# A nanobody against the putative mRNA interferase YoeB

The target was YoeB, a putative mRNA interferase from bacteria. The site lay near its amino terminus, where a strand with exposed backbone groups ran beside a partly hydrophobic helical surface.

Target sequence: MNNTIFSLQVIEDLTHWSKSEPRLVKKVFELINDIHKHPFEGLGKPEGLKHQYKGFWSRRITDEHRLIYKPVSEKDILVISVHGHYDQ

Starting nanobody (VHH): EVQLVESGGGVVQPGGSLRLSCAASGFTVSRNIMYWYRQAAGIERELIAAIALTGLIIYVDSVKGRFTISRDNSENTMYLQMNSLRAEDTGLYYCARNENPGRVVLGADGLKSWGQGTLVTVSS

Structure prediction before any mutation:
């Protein structure tokens, strides 16, 4: 069984969306499930990040928002952001 | 000492309803992320529903619209209202909590606080 590890900020953002835009919460968990199957390819245009975010990847939630994550073991992923996006 | 005690399981026909309870001691339910997991015979525990301290509620697709997770702070108890039960809902139902307040985990392997389970049997 695979673990997804969230910062508290991500949980707060998902809580907000669960009330205002629940389709975004659904998309986030769709992406998370896909990441557990294949962490570096698949849904949401996976892209490896550079510079200060080396080792992290992004998946597109919407035009405005990205899921920023890091595979930290074969079973576990760390999700650090769902709100906004990073320009490299 | 942390304890989680599930109750409310039983035998019910398809289309029926049950309400499960998870009575907690040694911690405050509303200040934790709490989970319901289900284990059918011969398979691993699977997440059914979660309620975060922030109010975020998550259901897996197979129970969405039929099950409702809630909590009662005055009784320090979490609930799972199960409606429109189906044969595939048969299993041992566990409650669990996230023990690491700064690190939110979704996944059974990362959880260490579990109840002993309550059996739900849906039979035609």
């Amino acid at each position: 069984m695979n673990n997804t590890i969230f910062s508290l900020q991500v949980i707060e953002d998902l809580t907000h969306w669960s009330k205002s835009e629940p389709r975004l919460v659904k998309k986030v968990f769709e992406l998370i499930n896909d990441i557990h199957k294949h962490p570096f390819e698949g849904l949401g245009k996976p892209e490896g990040l550079k510079h200060q975010y080396k080792g992290f990847w992004s998946r597109r939630i919407t035009d405005e928002h990205r899921l920023i994550y890091k595979p930290v073991s074969e079973k576990d992923i760390l999700v650090i952001s769902v709100h906004g996006h990073y320009d490299q | 000492e942390v304890q989680l005690v599930e109750s409310g399981g039983g035998v019910v026909q398809p289309g029926g309803s049950l309400r499960l309870s998870c009575a907690a001691s040694g911690f405050t339910v509303s200040r934790n992320i709490m989970y319901w997991y289900r284990q059918a015979a011969g398979i691993e525990r699977e997440l059914i529903a979660a309620i975060a301290l922030t109010g975020l509620i998550i259901y897996v697709d197979s129970v969405k619209g039929r099950f409702t997770i809630s909590r009662d702070n005055s009784e320090n108890t979490m609930y799972l209202q199960m409606n429109s039960l189906r044969a595939e809902d048969t299993g041992l139902y566990y409650c669990a909590r996230n023990e690491n307040p700064g690190r939110v985990v979704l996944g059974a392997d990362g959880l260490k606080s579990w109840g002993q389970g309550t059996l739900v049997t849906v039979s035609s």

All structures and effects on binding were computed, and none was tested by experiment. Residues are numbered sequentially along each chain, without an antibody numbering scheme.

In the starting model, the binder's CDR2 loop met the helices through Thr54, Leu56 and Ile58. Its CDR3 loop followed the strand, with Val104 and Leu106 forming backbone hydrogen bonds to target Phe6 and Thr4, respectively. Each round changed the best binder so far, called the parent sequence, and was judged against it.

## CDR3 along the amino-terminal strand

Round 1 introduced p.Val105Ser, and the variant was predicted to bind more weakly. Valine had rested against target Asn3, whereas the serine variant could not be placed reliably on YoeB. Valine favors an extended backbone, so the smaller, polar serine may have cost both packing and strand character.

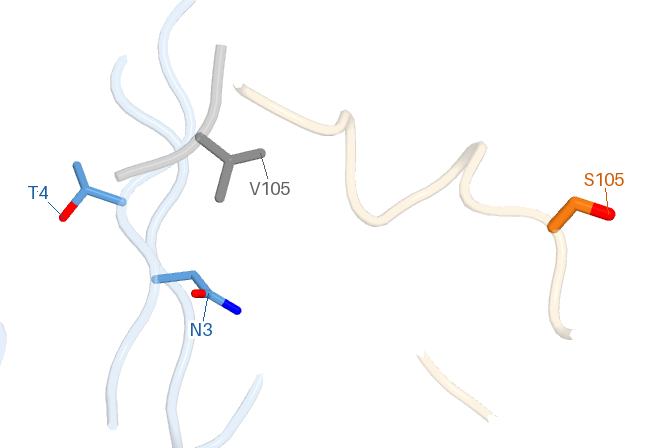
The p.Val105Ser variant is laid onto the parent pose, with the old side chain gray, the new one orange and target Asn3 and Thr4 blue. These views use one predicted model apiece and draw its polar contacts as dashes; some don't hold up in repeat predictions, and the text doesn't count them.

In round 2, p.Arg103Met left predicted binding about the same, and arginine was retained. Both side chains lay against target Ile5. This suggested that the contact relied on the hydrocarbon portion of arginine, which methionine could mimic, more than on its charge.

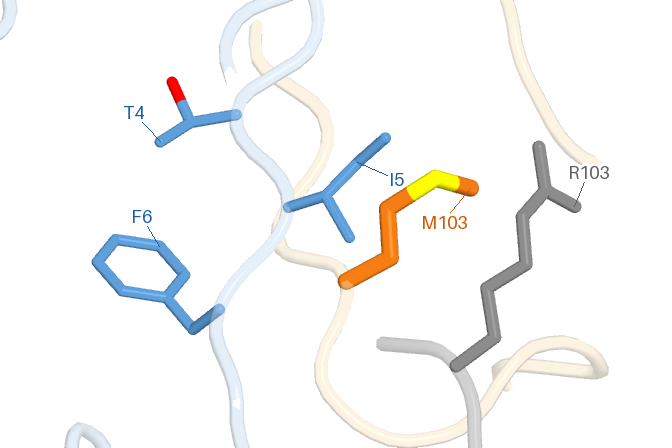
The p.Arg103Met change is shown beside target Thr4, Ile5 and Phe6, with the old binder laid onto the new pose.

Weaker binding was predicted for p.Leu106Thr in round 3. Besides its backbone bond to target Thr4, leucine had packed against target Phe6 and Phe29. The variant had no dependable pose, and threonine was probably too short and polar to cover those aromatic rings.

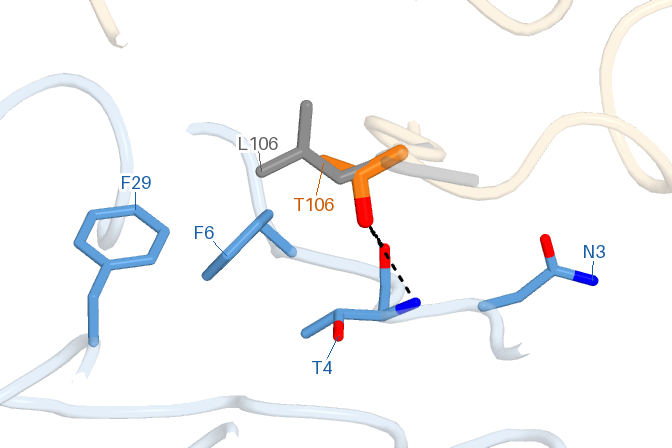
The p.Leu106Thr change appears with target Asn3, Thr4, Phe6 and Phe29.

Round 4 tested p.Gly107Ser, which was also predicted to bind more weakly. Glycine had only grazed target Asn2 and Asn3, yet with serine the binder's placement became uncertain. Such light contacts explained little, although the loop may have needed a backbone conformation most accessible to glycine.

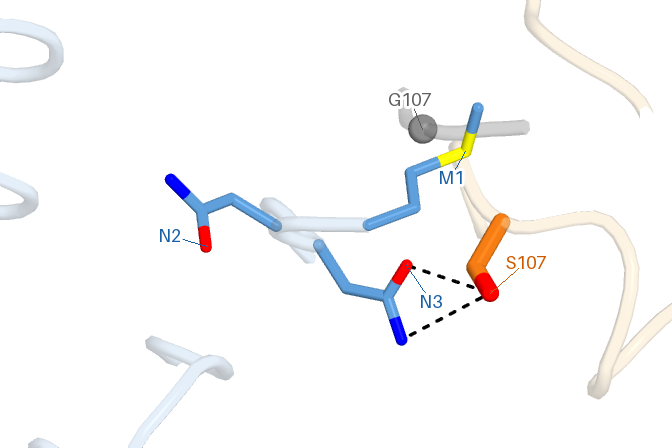
Target Met1, Asn2 and Asn3 are drawn around p.Gly107Ser.

With p.Asp109Ser in round 5, predicted affinity was essentially unchanged, and the parent sequence stood. Aspartate had leaned on target Met1, while serine formed a hydrogen bond to target Asn3. One modest interaction apparently substituted for another.

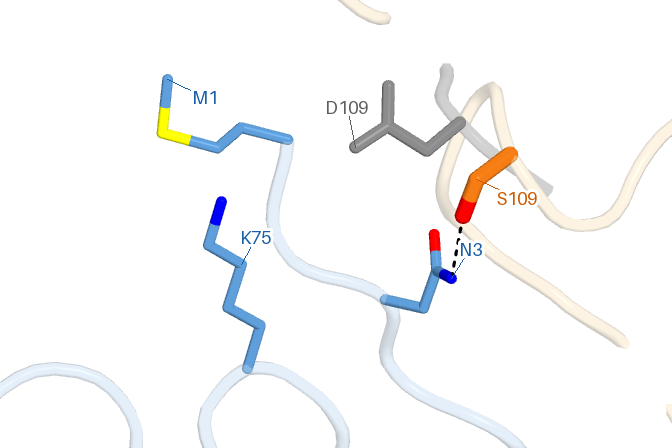
The p.Asp109Ser change is shown near target Met1, Asn3 and Lys75.

## The helical face and the adjoining aromatic residues

The round 6 variant, p.Leu56Gln, was predicted to bind more weakly. Leucine had fitted against Ile11, Leu14 and Thr15 on the target helix, and no convincing complex emerged with glutamine. A polar amide would probably shed water on this largely nonpolar patch without gaining enough hydrogen bonds in return.

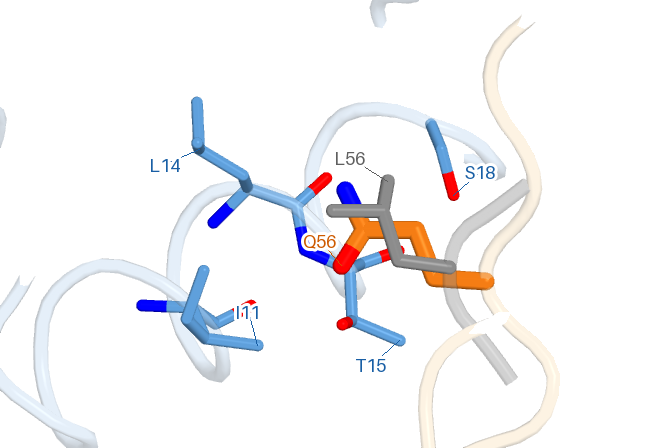
The p.Leu56Gln variant is overlaid on the parent pose beside target Ile11, Leu14, Thr15 and Ser18.

Round 7 combined p.Leu56Ile/p.Gly107Val/p.Asp109Tyr and gave weaker predicted binding. The original residues had packed on the target helix, brushed target Asn2 and Asn3, and rested on target Met1, respectively. The variant's pose was too uncertain to assign new contacts. Branching near the backbone at position 56 or 107 might have interfered, but no single change could be blamed.

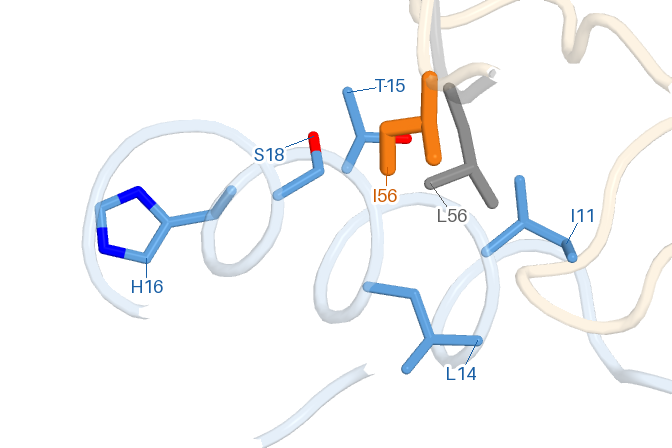
The p.Leu56Ile change is laid onto the parent pose near target Ile11, Leu14, Thr15, His16 and Ser18.

In round 8, the nanobody carrying p.Leu106Gly was predicted to bind more weakly. Glycine removed the side chain that had reached target Phe6 and Phe29, and the complex was no longer well defined. Together with the threonine result, this suggested that the backbone bond to target Thr4 needed support from hydrophobic packing.

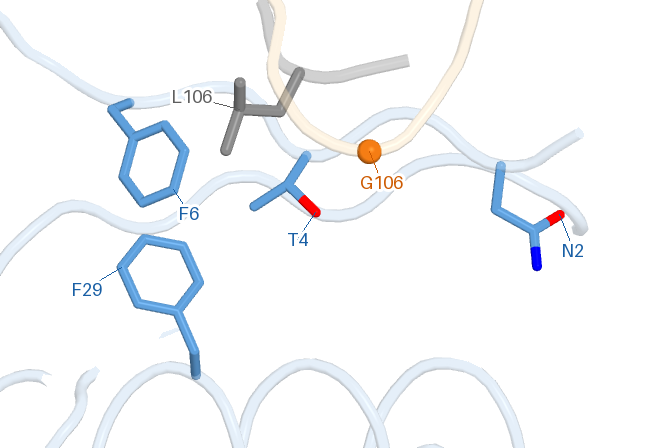
The p.Leu106Gly variant is superimposed on the parent pose with target Asn2, Thr4, Phe6 and Phe29.

Round 9 introduced p.Val104Phe, and the variant was predicted to bind more tightly. Like valine, phenylalanine formed a backbone hydrogen bond with target Phe6 and packed against target Phe6 and Ile11. Since the partners were unchanged, the larger ring probably covered the same hydrophobic surface more fully. This variant became the parent sequence.

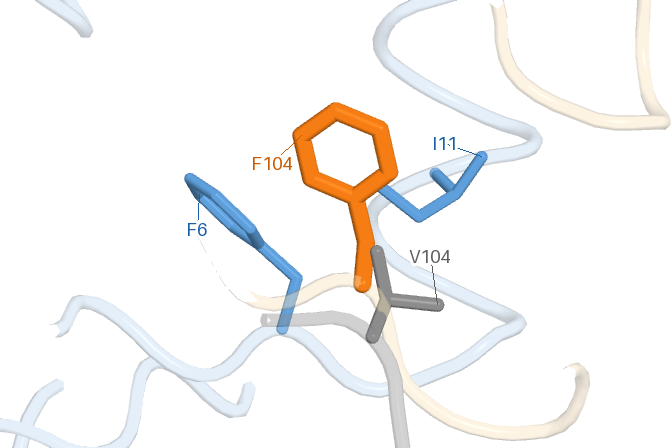
The p.Val104Phe change is shown with target Phe6 and Ile11.

Far weaker binding was predicted in round 10 for p.Gly102Leu/p.Val105Leu/p.Leu106Val. In the parent sequence, Gly102 had skimmed target Phe6, Ser7 and Leu8, Val105 had contacted target Asn3 and Ile5, and Leu106 had met both target phenylalanines. The variant lacked a reliable pose. Crowding at position 102 and lost reach at 106 were plausible causes, but the effects could not be separated.

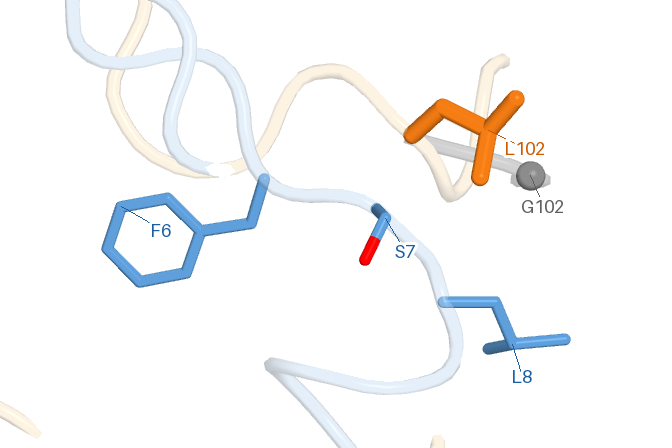
Target Phe6, Ser7 and Leu8 are drawn beside p.Gly102Leu.

## CDR3 and the side chains of the target strand

In round 11, the p.Gly110Tyr variant was predicted to bind more tightly and became the parent sequence. Glycine had made no lasting target contact. Tyrosine packed against target Asn3, Ile5 and Asp76 and hydrogen bonded to Asp76, a combination suited to a broad ring with a hydroxyl at its tip. Nearby, binder Asp109 gained packing and a hydrogen bond with target Asn3, while binder Val105 lost its packing there.

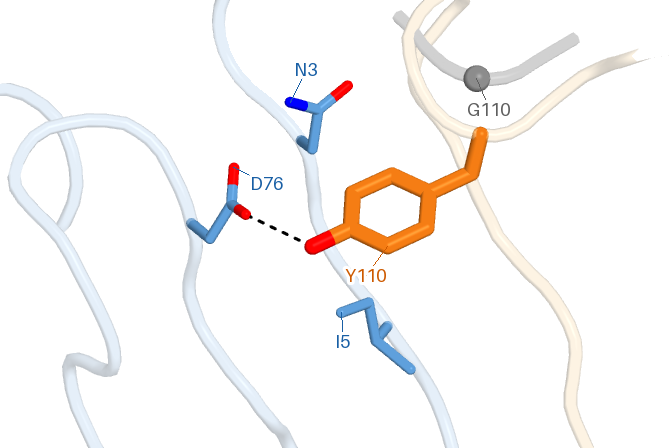
The p.Gly110Tyr change appears with target Asn3, Ile5 and Asp76.

Round 12 tested p.Tyr110His, which was predicted to bind more weakly. Histidine kept the hydrogen bond to target Asp76 and the contact with target Asn3, but no longer packed against target Ile5 or Asp76. The hydrogen bond alone therefore seemed insufficient to account for the benefit of tyrosine.

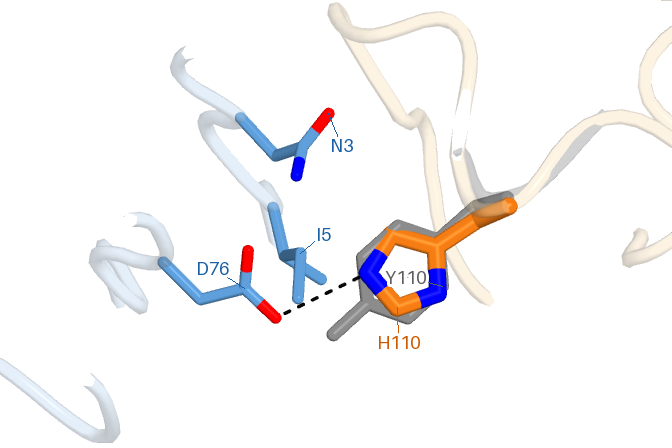
Target Asn3, Ile5 and Asp76 are shown around p.Tyr110His.

With p.Tyr110Ser in round 13, the nanobody was predicted to bind far more weakly, so tyrosine stayed. Serine offered a hydrogen bond to target Asn3 in place of all the tyrosine contacts. Binder Val105 regained its packing on that asparagine, but binder Asp109 lost its interactions with it. A hydroxyl on so short a side chain apparently could not reach target Asp76.

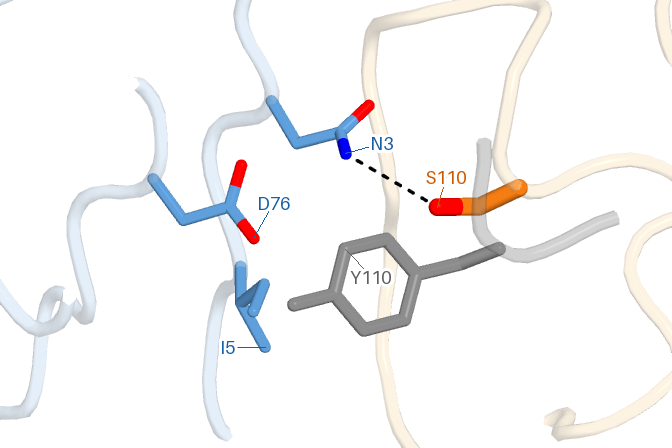
The p.Tyr110Ser change is viewed beside target Asn3, Ile5 and Asp76.

Tighter binding was predicted for p.Arg103Tyr in round 14, and the change was carried forward. Tyrosine lay against target Ile5 as arginine had, while binder Val105 lost its contact with that residue. The contacts did not explain the gain. A rigid ring may have packed better than a flexible chain, although methionine had been tested only in an earlier parent sequence.

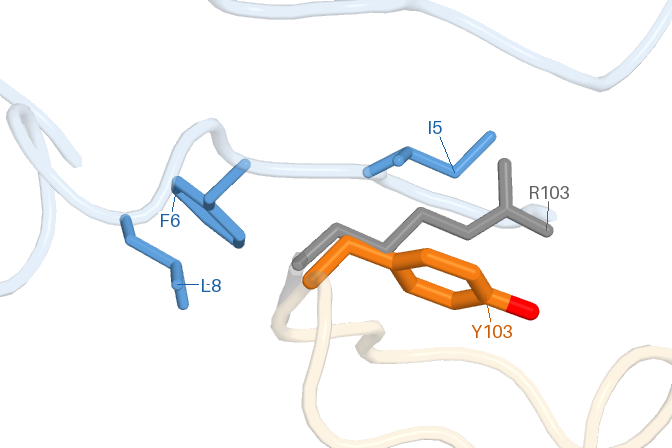
The p.Arg103Tyr change is shown near target Ile5, Phe6 and Leu8.

## CDR2 and the rim of the interface

Round 15 brought together p.Leu56Tyr/p.Gly107Pro/p.Tyr110Lys, and the variant was predicted to bind far more weakly. It replaced the leucine on the target helix, the glycine near target Asn2 and Asn3, and the tyrosine bonded to target Asp76. No trustworthy pose resulted. Excess bulk, a constrained backbone and lost ring packing could each have contributed.

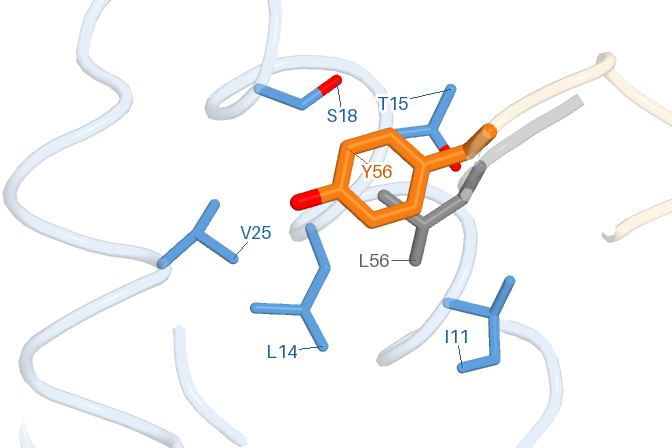
The p.Leu56Tyr change is laid onto the parent pose with target Ile11, Leu14, Thr15, Ser18 and Val25.

In round 16, p.Thr54Glu greatly weakened predicted binding. Threonine had packed against target Ile11 and Thr15 and hydrogen bonded to the latter, whereas glutamate only brushed target Thr15 and Lys19. Elsewhere, binder Val105 regained contact with target Ile5, and binder Asp109 lost its packing on target Asn3. The long, charged side chain probably could not occupy the close position against the helix that suited threonine.

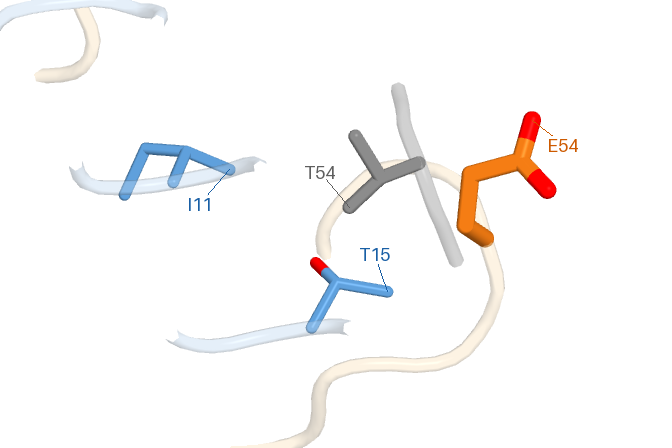
Target Ile11 and Thr15 are drawn beside p.Thr54Glu.

The round 17 variant, p.Ala52Trp/p.Ile58Val/p.Asp109Tyr, was predicted to bind far more weakly. Binder Ala52 had lightly touched target Ile11, Ile58 had rested on target Phe29, and Asp109 had engaged target Asn3. The new complex could not be modeled with confidence. Tryptophan may have crowded the helix, or valine fallen short of the target ring. Tyr109 had also appeared in round 7 but was never tested alone, so its role remained unclear.

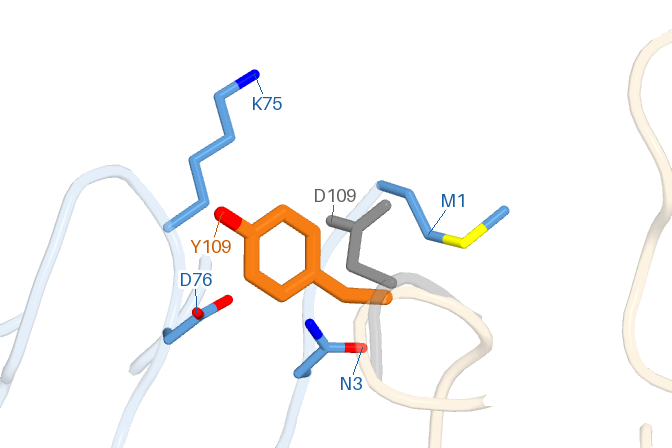
The p.Asp109Tyr change appears with target Met1, Asn3, Lys75 and Asp76.

Round 18 combined p.Ile33His/p.Asp109Glu/p.Lys112Gly, and this variant was predicted to bind more tightly and was kept. In CDR1, His33 grazed target Leu8, whereas isoleucine had made no steady contact. Glu109 preserved the hydrogen bond to target Asn3 without aspartate's packing, and neither residue at position 112 held a target contact. Binder Glu44, in the framework, lost a hydrogen bond to the backbone of target Met1. These shifts did not account for the improvement, which could be credited only to the combination.

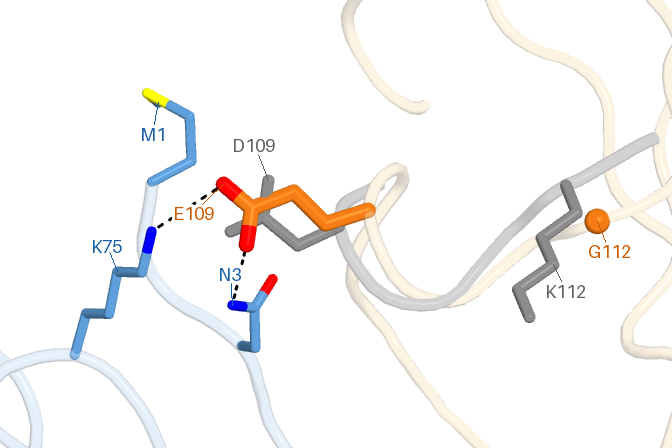
The p.Asp109Glu/p.Lys112Gly changes are shown with target Met1, Asn3 and Lys75.

## The interface as a whole

The round 18 variant was the best overall, carrying p.Ile33His/p.Arg103Tyr/p.Val104Phe/p.Asp109Glu/p.Gly110Tyr/p.Lys112Gly. It was predicted to bind far more tightly than the starting nanobody, and its interface was modeled with confidence.

Final nanobody: EVQLVESGGGVVQPGGSLRLSCAASGFTVSRNHMYWYRQAAGIERELIAAIALTGLIIYVDSVKGRFTISRDNSENTMYLQMNSLRAEDTGLYYCARNENPGYFVLGAEYLGSWGQGTLVTVSS

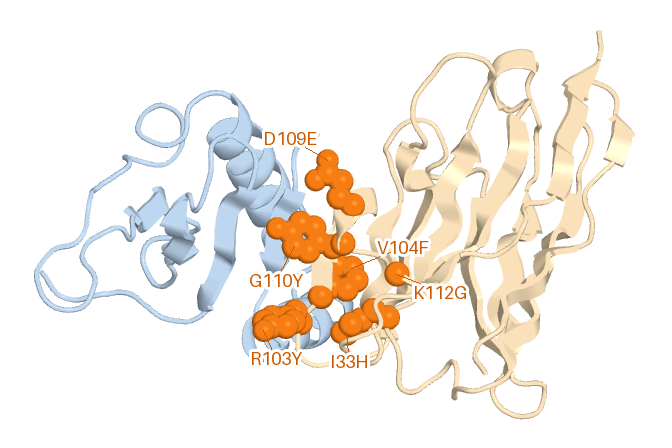
The whole final complex shows YoeB in pale blue and the nanobody in pale orange, with side chains that differ from the start as orange spheres.

The predictions favored a CDR3 that paired its backbone with the target strand through positions 104 and 106 and backed those bonds with substantial hydrophobic side chains. Phenylalanine was preferred at 104, against target Phe6 and Ile11, and leucine at 106, against target Phe6. Tyrosine was favored at 103, on target Ile5, and at 110, where it combined ring packing with a hydrogen bond to target Asp76. Position 109 accommodated several polar residues able to hydrogen bond with target Asn3.

On the helical face, the favored binder kept a compact hydrogen bonding threonine at 54 and a nonpolar leucine at 56. It also kept Ile58 against target Phe29, although that position was never varied alone. The models argued against glutamate at 54, glutamine at 56, serine in place of Val105 or Gly107, and smaller side chains at 106 or 110.